Client: How does the starting design sit on its target?

Target, the RRM domain of human negative elongation factor E: NTLYVYGEDMTPTLLRGAFSPFGNIIDLSMDPPRNCAFVTYEKMESADQAVAELNGTQVESVQLKVNIARK

Starting antibody Fv: VH: EVQLLQSGAELVRPGALVKLSCKASGFTITDYAIHWVKQRPEQGLEWFGWIDPEYDFSIYDPKFQGKASITADTSSNTAYLQLSSLTSEDTAVYYCAGYDFDLKALVYWGQGTSVTVSS VL: DVLMTQTPLSLPVSLGDQASISCRSSQSVVSPSGRKRLEWYLQKPGQSPKLLIYKISNRFSGVPDRFSGSGSGTDFTLKISRVEAEDLGVYYCFQDFFGPPTFGGGTKLEIK

Co-folded model of the target and the binder:
Amino acid sequence: NTLYVYGEDMTPTLLRGAFSPFGNIIDLSMDPPRNCAFVTYEKMESADQAVAELNGTQVESVQLKVNIARK
Amino acid sequence: EVQLLQSGAELVRPGALVKLSCKASGFTITDYAIHWVKQRPEQGLEWFGWIDPEYDFSIYDPKFQGKASITADTSSNTAYLQLSSLTSEDTAVYYCAGYDFDLKALVYWGQGTSVTVSS
Amino acid sequence: DVLMTQTPLSLPVSLGDQASISCRSSQSVVSPSGRKRLEWYLQKPGQSPKLLIYKISNRFSGVPDRFSGSGSGTDFTLKISRVEAEDLGVYYCFQDFFGPPTFGGGTKLEIK
Repeated sequence: NTLYVYGEDMTPTLLRGAFSPFGNIIDLSMDPPRNCAFVTYEKMESADQAVAELNGTQVESVQLKVNIARK
Repeated sequence: EVQLLQSGAELVRPGALVKLSCKASGFTITDYAIHWVKQRPEQGLEWFGWIDPEYDFSIYDPKFQGKASITADTSSNTAYLQLSSLTSEDTAVYYCAGYDFDLKALVYWGQGTSVTVSS
Repeated sequence: DVLMTQTPLSLPVSLGDQASISCRSSQSVVSPSGRKRLEWYLQKPGQSPKLLIYKISNRFSGVPDRFSGSGSGTDFTLKISRVEAEDLGVYYCFQDFFGPPTFGGGTKLEIK
């Protein structure tokens, strides 16, 4: 139920805004030098929906690549 | 000396599976993302996937989903490309390339591995 | 996918000539915020590609100053002020901004 999110110039505000519509976010961590972040939802269904709706989309000038994190 | 050393040429039959390696020397593979590029004979370059070895996370061009599997072994400083269900369309040279997160470009390239699929 | 169209496909030159290679993208690869995701690579005969230019106009370490990149939006140009024998090969533009990263079809720089 954790997503790997890739995008240049992501901010916590952008991530919470883009990802909160799909469910309750219980953890958000970022690795800005590597242009990535991890978003953890309470429910797996929320993570699946977020991947389906957000992967490959552009949010506030940020091209997002989103998938389920392997670890 | 910084380099990516790729495994040797492969001559295989249709339907086979092959696993190619790409070993980093002179740098730690987890400091870079590793991209994979295909070049068919007398053709141009075609990107098809990448891995961030730090997080064991791979992204693929949808056209290569199911065909290619990209992995990395940080303990051996090596990235791998597995190609399955090979056909003549998979005959190509396969390059690995190191992506620099600051320059946002492919700064190191392996020498390429030739895969020939012949019946 | 973003289509990267390079022209010409083949560019015959004499040594010492100026050379100009065009790359056009089907969508912008430069954001309003200034993100620039256009690179140029050279593949010399029998060799792997090598990075020449990143972020539209920055020369990579060791690339001679006779190479210059320019452009914005969807139109990009690589120029070589005085072609030398070591510059011969196939030049590719590359975008990593929208959708799957894509290469242009290549421009072969060759002796007239």

Consultant: The structures and binding effects here are predictions, not experimental findings. Numbering is sequential along each chain; binder residues are labelled heavy or light, and the rest are the target's.

Heavy CDR-H2 lies across the target's strands, covering Tyr4, Tyr6 and Phe38. Heavy Asp52 forms a salt bridge with Arg34 in a neighbouring loop, while light Arg35 and Arg37 meet the acidic loop holding Glu8 and Asp9. Each step builds on the incumbent, the best design so far.

Client: The first step takes heavy tryptophan 50 to arginine and heavy tyrosine 99 to valine. The tryptophan rests on Tyr6; the tyrosine grazes Tyr6 and Glu8. Would one anticipate a drop in predicted binding?

Consultant: No, comparable binding is predicted, so the incumbent stays. Heavy Arg50 still rests on Tyr6, perhaps because its flat guanidinium can substitute for a ring. Heavy Val99 makes no lasting contact, but there was little to lose.

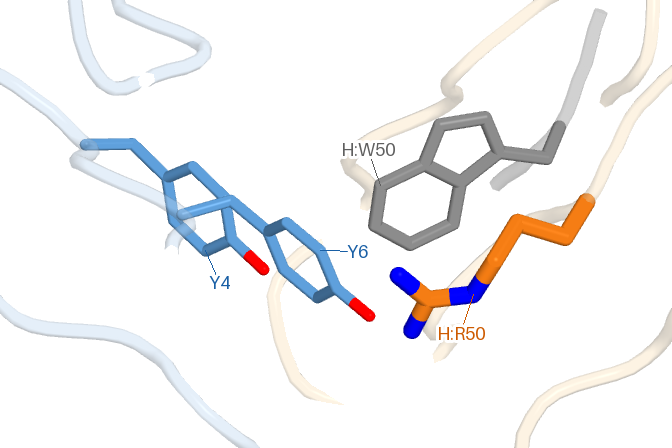
Heavy tryptophan 50 to arginine near Tyr4 and Tyr6, with the old side chain gray, the new orange and target residues blue. Throughout, dashed lines are the polar contacts of just the one model drawn; the discussion ignores those that don't recur across predictions.

Client: Next come heavy tyrosine 55 to leucine, light proline 32 to tryptophan and light glycine 99 to alanine. The tyrosine contacts Tyr4, Arg34, Cys36 and Phe38 and hydrogen-bonds to Asp31. The proline brushes Ser61, the glycine Gln63 and Lys65. Should I expect binding to change?

Consultant: Yes, much for the worse, and the prediction offers no reliable pose. Leucine lacks the tyrosine's ring and hydroxyl, making it my suspect, though either light replacement could contribute.

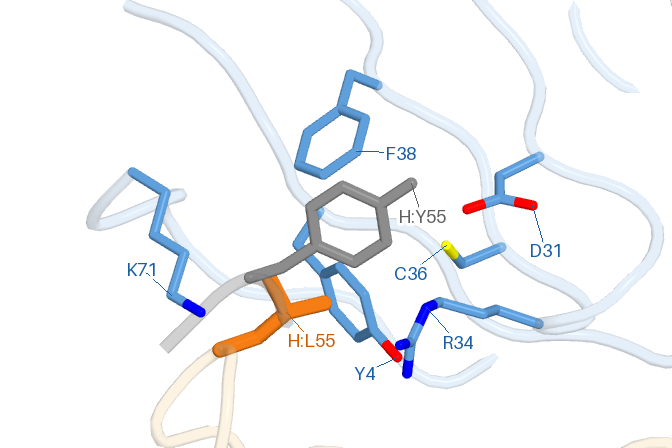
Heavy tyrosine 55 to leucine among Tyr4, Asp31, Arg34, Cys36 and Phe38.

Client: Quick sanity check on light glycine 99 to histidine, in CDR-L3 just within reach of Gln63 and Lys65: gain, loss or wash?

Consultant: A predicted wash, so it is not kept. Histidine only skims the same residues, suggesting room but little to grip.

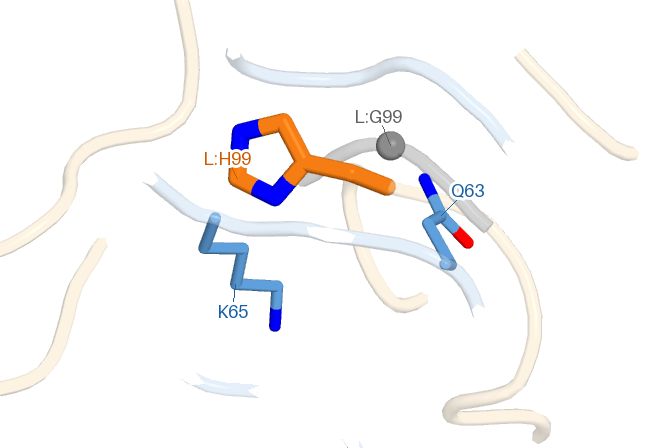
Light glycine 99 to histidine beside Gln63 and Lys65.

Client: Heavy Phe57, in CDR-H2, lies against Tyr4 and Asn67. Estimate whether phenylalanine 57 to valine improves, impairs or maintains binding.

Consultant: It likely improves predicted binding greatly, and becomes the incumbent. Valine sits against Tyr4 and Ala69. Heavy Asp52 now touches and hydrogen-bonds to Tyr4, and heavy Trp50 reaches Lys65. The smaller side chain may let the whole loop settle better onto the strands.

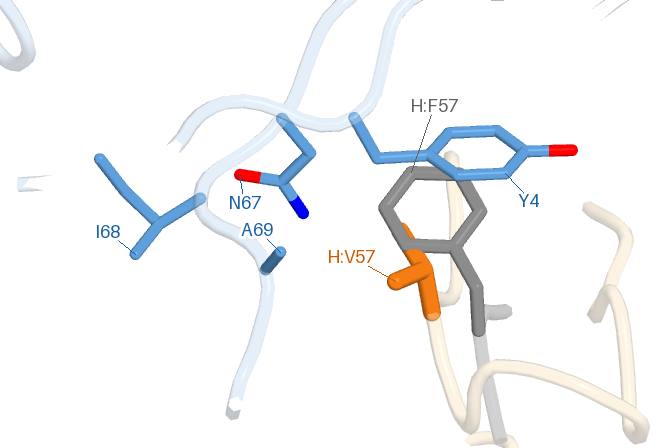
Heavy phenylalanine 57 to valine near Tyr4, Asn67 and Ala69.

Client: Would light proline 32 to lysine be expected to bind less well than the incumbent? That CDR-L1 proline just brushes Ser61.

Consultant: No, similar binding is expected, and the incumbent holds. The lysine finds no stable partner, so probably little is gained or lost.

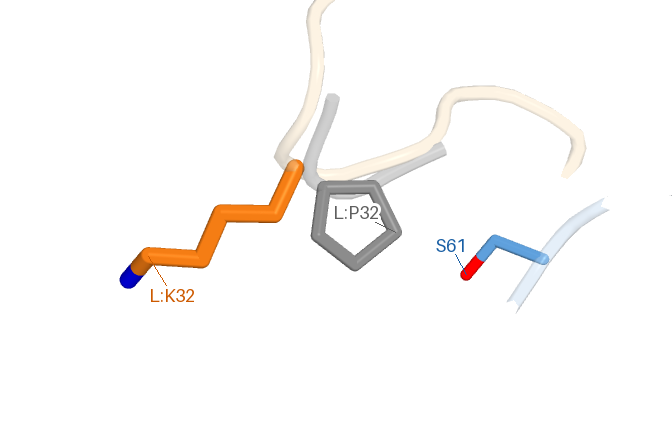
Light proline 32 to lysine near Ser61.

Client: Now heavy tryptophan 50 to tyrosine, tyrosine 55 to leucine and isoleucine 59 to glutamine. The tryptophan touches Tyr6 and Lys65, the isoleucine Tyr4 and Lys65, and the tyrosine Tyr4, Cys36, Phe38 and Asp31. Should I expect binding to stay intact?

Consultant: No, expect a large drop, with no trustworthy pose. Three contacts with the strands change together, so none takes sole blame, but heavy Leu55 has now accompanied both collapses.

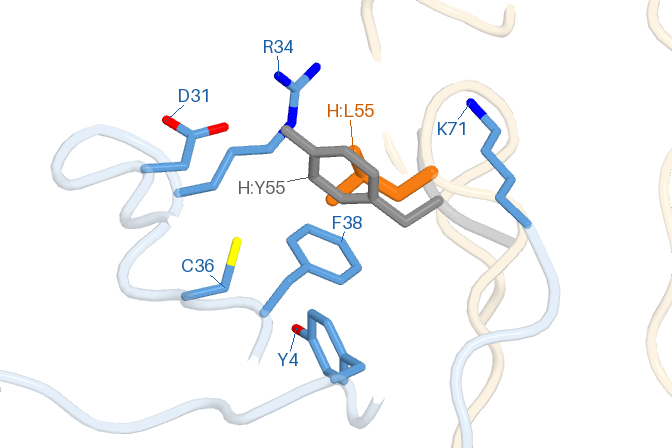
Heavy tyrosine 55 to leucine beside Tyr4, Asp31, Cys36 and Phe38.

Client: Heavy Asp52 engages Tyr4 and Arg34, and light Phe98 leans on Gln58. Heavy aspartate 52 to glutamate with light phenylalanine 98 to tyrosine: gain, loss or wash?

Consultant: A predicted loss. Glutamate keeps both partners, light Tyr98 shifts to Gln63, and light Ser33 gains a hydrogen bond to Asp9. However, heavy Glu54 leaves Arg34, and heavy Tyr55 leaves Tyr4 and Cys36. The longer acid may displace its neighbours, though it isn't tried alone.

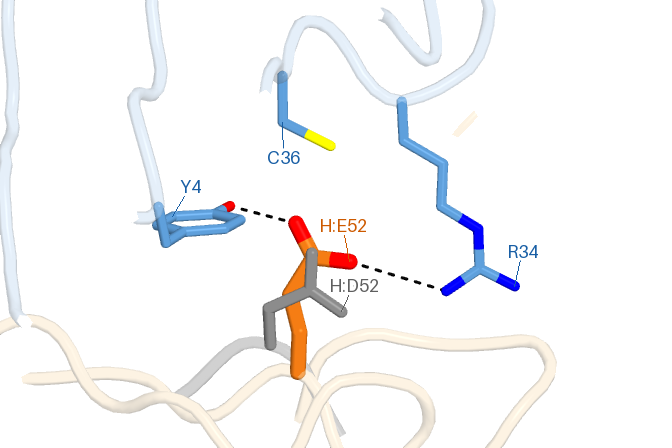
Heavy aspartate 52 to glutamate near Tyr4, Arg34 and Cys36.

Client: Take heavy threonine 30 to methionine, heavy phenylalanine 101 to valine and light arginine 37 to proline. The threonine's backbone bonds to Arg34. The phenylalanine touches Tyr6 and Arg34, with a backbone bond to Asn35. The arginine pairs with Glu8, close to the like-charged Lys65. Estimate the effect.

Consultant: It likely impairs binding in the model. Heavy Met30 keeps the backbone bond, but heavy Val101 merely grazes Asn35 and light Pro37 loses the salt bridge. Hydrogen bonds from heavy Tyr99 to Tyr6 and light Phe97 to Gln58 also go. Losing the ring, the charge or both could explain it.

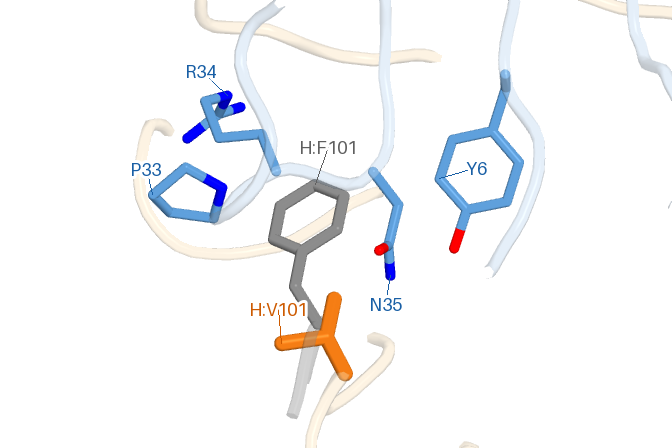
Heavy phenylalanine 101 to valine near Tyr6, Arg34 and Asn35.

Client: Heavy Ser58 hydrogen-bonds to Asn67 through its backbone. Would one anticipate lower predicted binding from serine 58 to tyrosine?

Consultant: Yes, weaker binding is predicted. That bond survives, but backbone bonds from heavy Phe101 to Asn35 and light Phe97 to Gln58 vanish. The ring adds no contact, and its bulk may nudge the whole Fv.

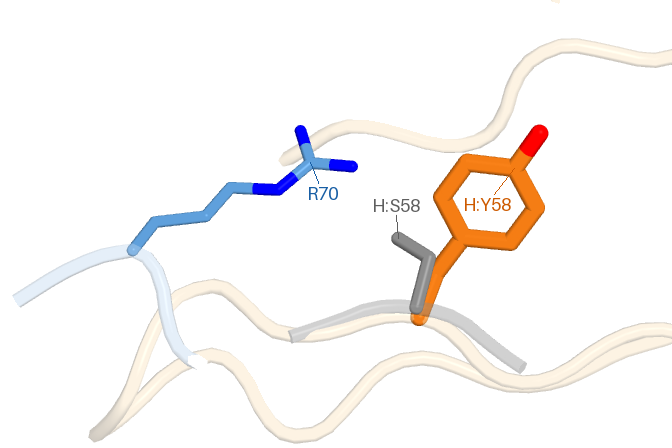
Heavy serine 58 to tyrosine near Arg70.

Client: Consider heavy alanine 33 to isoleucine, heavy glutamate 54 to lysine and light phenylalanine 98 to tryptophan. The alanine has no regular partner, the glutamate lies against Arg34, and the phenylalanine against Gln58. Should I expect binding to change?

Consultant: Yes, for the better in the prediction, and this becomes the incumbent. Heavy Ile33 reaches Tyr6, heavy Lys54 forms a salt bridge with Asp31 while still touching the like-charged Arg34, and light Trp98 spans Gln58 and Gln63. Heavy Phe101 gives up Tyr6 and Asn35, and light Arg35 a bond to Ser61. Added packing and the new charge pair plausibly outweigh those losses, but the credit can't be divided.

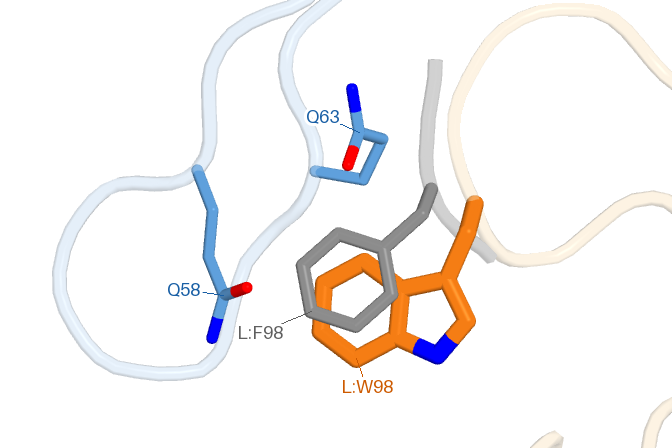
Light phenylalanine 98 to tryptophan beside Gln58 and Gln63.

Client: Quick check on heavy phenylalanine 101 to leucine, where the CDR-H3 ring rests against Arg34: gain, loss or wash?

Consultant: A large predicted loss. Leucine still touches Arg34, and heavy Tyr55 now does too, but heavy Ile33 loses Tyr6, heavy Trp50 loses Lys65, and heavy Asp52 loses its bond to Tyr4. A flat ring against arginine may hold the heavy chain in position, which also fits the valine result.

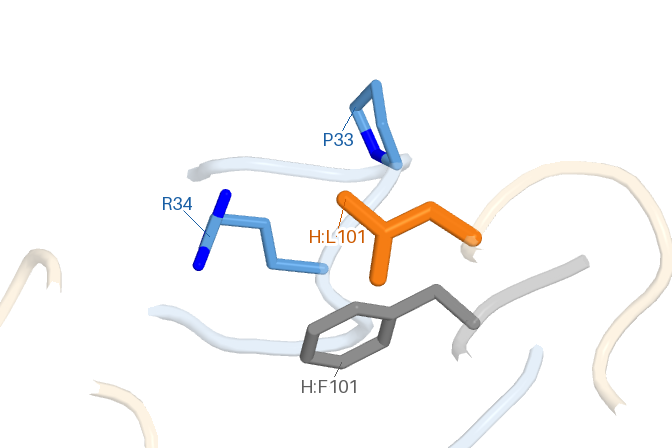
Heavy phenylalanine 101 to leucine beside Pro33 and Arg34.

Client: Heavy Ile33 touches Tyr6, heavy Asp52 links Tyr4 and Arg34, and light Ser33 skims Asp9. Estimate the effect of heavy isoleucine 33 to phenylalanine, heavy aspartate 52 to isoleucine and light serine 33 to glutamate.

Consultant: It likely impairs modelled binding severely, leaving no dependable pose. Isoleucine cannot make the aspartate's polar bonds, phenylalanine may crowd Tyr6, and glutamate may repel Asp9. Any of these could be responsible.

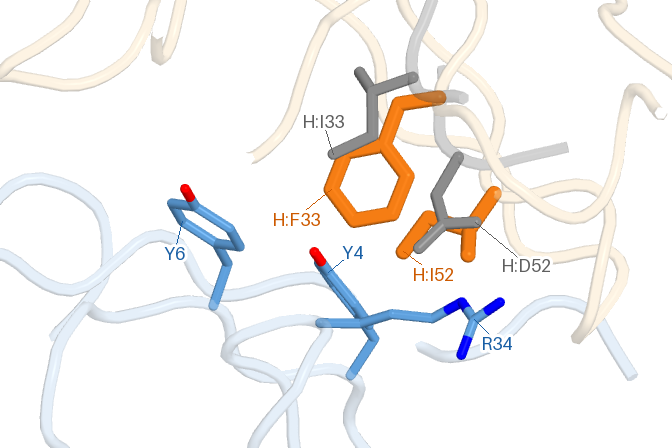
Heavy aspartate 52 to isoleucine and isoleucine 33 to phenylalanine near Tyr4, Tyr6 and Arg34.

Client: Would one anticipate a fall in predicted binding from heavy threonine 30 to histidine, in CDR-H1, where the backbone bonds to Arg34?

Consultant: No, comparable binding is expected, and the incumbent remains. The bond persists, as it did with methionine, so the side chain probably matters little.

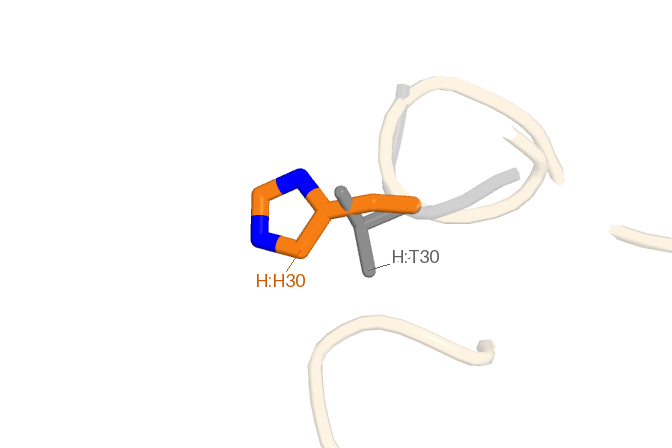
Heavy threonine 30 to histidine, with no target residue near enough to draw.

Client: Now light proline 32 to lysine, phenylalanine 97 to leucine and proline 100 to glutamine. The first proline rests on Ser61, the phenylalanine grazes Ser61 and Gln63, and the second proline has no consistent contact. Should I expect binding to change?

Consultant: Yes, expect an improvement, and all three join the incumbent. The new side chains scarcely meet the target, but light Ser33 gains a hydrogen bond to Asp9 and light Trp98 settles against Ser61. The loops may be rearranging favorably. The lysine alone was neutral in an earlier background, so I can't credit it specifically.

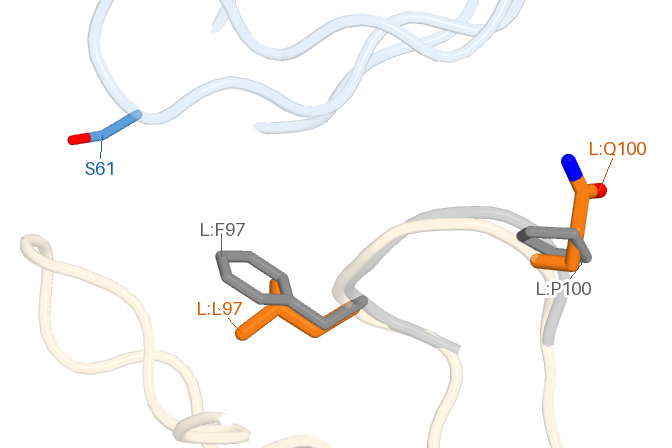
Light phenylalanine 97 to leucine and proline 100 to glutamine near Ser61.

Client: Heavy Asp56 forms a salt bridge with Arg70, while light Lys36 has no stable partner. Heavy aspartate 56 to serine with light lysine 36 to glutamine: gain, loss or wash?

Consultant: A predicted gain, giving a new incumbent. Neither new residue holds the target, and light Arg35 lets go of Glu8 and Asp9. Instead, light Lys32 lies against Asp9 and Val62, and light Ser33 adds a backbone bond to Asp9. CDR-L1 may be seating differently, but the contacts don't fully explain a gain despite lost salt bridges.

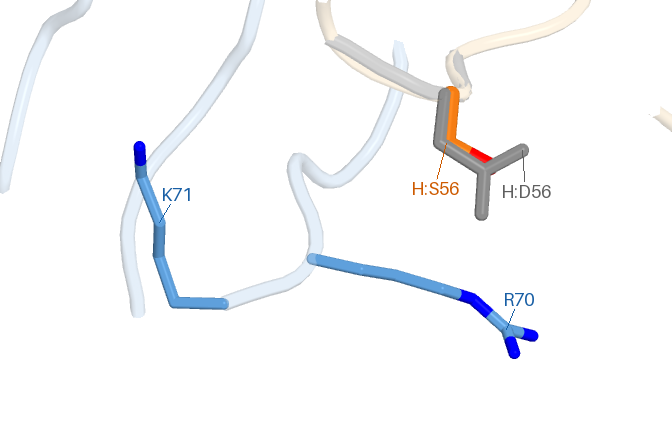
Heavy aspartate 56 to serine near Arg70 and Lys71.

Client: Which design is best overall?

Consultant: This last incumbent, predicted to bind far better than the start, with a confidently modelled interface. It carries heavy Ile33, Lys54, Ser56 and Val57, and light Lys32, Gln36, Leu97, Trp98 and Gln100.

Final sequences: VH: EVQLLQSGAELVRPGALVKLSCKASGFTITDYIIHWVKQRPEQGLEWFGWIDPKYSVSIYDPKFQGKASITADTSSNTAYLQLSSLTSEDTAVYYCAGYDFDLKALVYWGQGTSVTVSS VL: DVLMTQTPLSLPVSLGDQASISCRSSQSVVSKSGRQRLEWYLQKPGQSPKLLIYKISNRFSGVPDRFSGSGSGTDFTLKISRVEAEDLGVYYCFQDLWGQPTFGGGTKLEIK

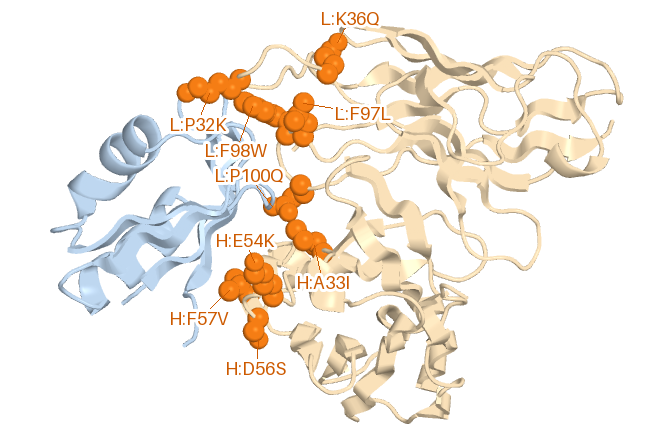
The final complex, with the target pale blue, the binder pale orange and changed side chains as orange spheres.

Client: So what does this target want from a binder?

Consultant: The predictions favor close packing over Tyr4, Tyr6 and Phe38, with polar anchors alongside. The clearest single-replacement lessons are a compact valine at heavy 57, an aromatic ring at heavy 101 against Arg34, and serine over bulky tyrosine at heavy 58.

Combined steps suggest keeping the ring and hydroxyl of heavy Tyr55 and the short acid of heavy Asp52. They also favor heavy Ile33 on Tyr6, heavy Lys54 by Asp31, light Trp98 on Gln58, light Arg37 opposite Glu8, and a small hydrogen-bonding serine at light 33 for Asp9.

Heavy 30 and light 99 appear tolerant, and the salt bridge to Arg70 looks dispensable. Avoid replacing the rings at heavy 55 and 101 with aliphatic side chains, removing the acid at heavy 52, or crowding heavy 57 and 58.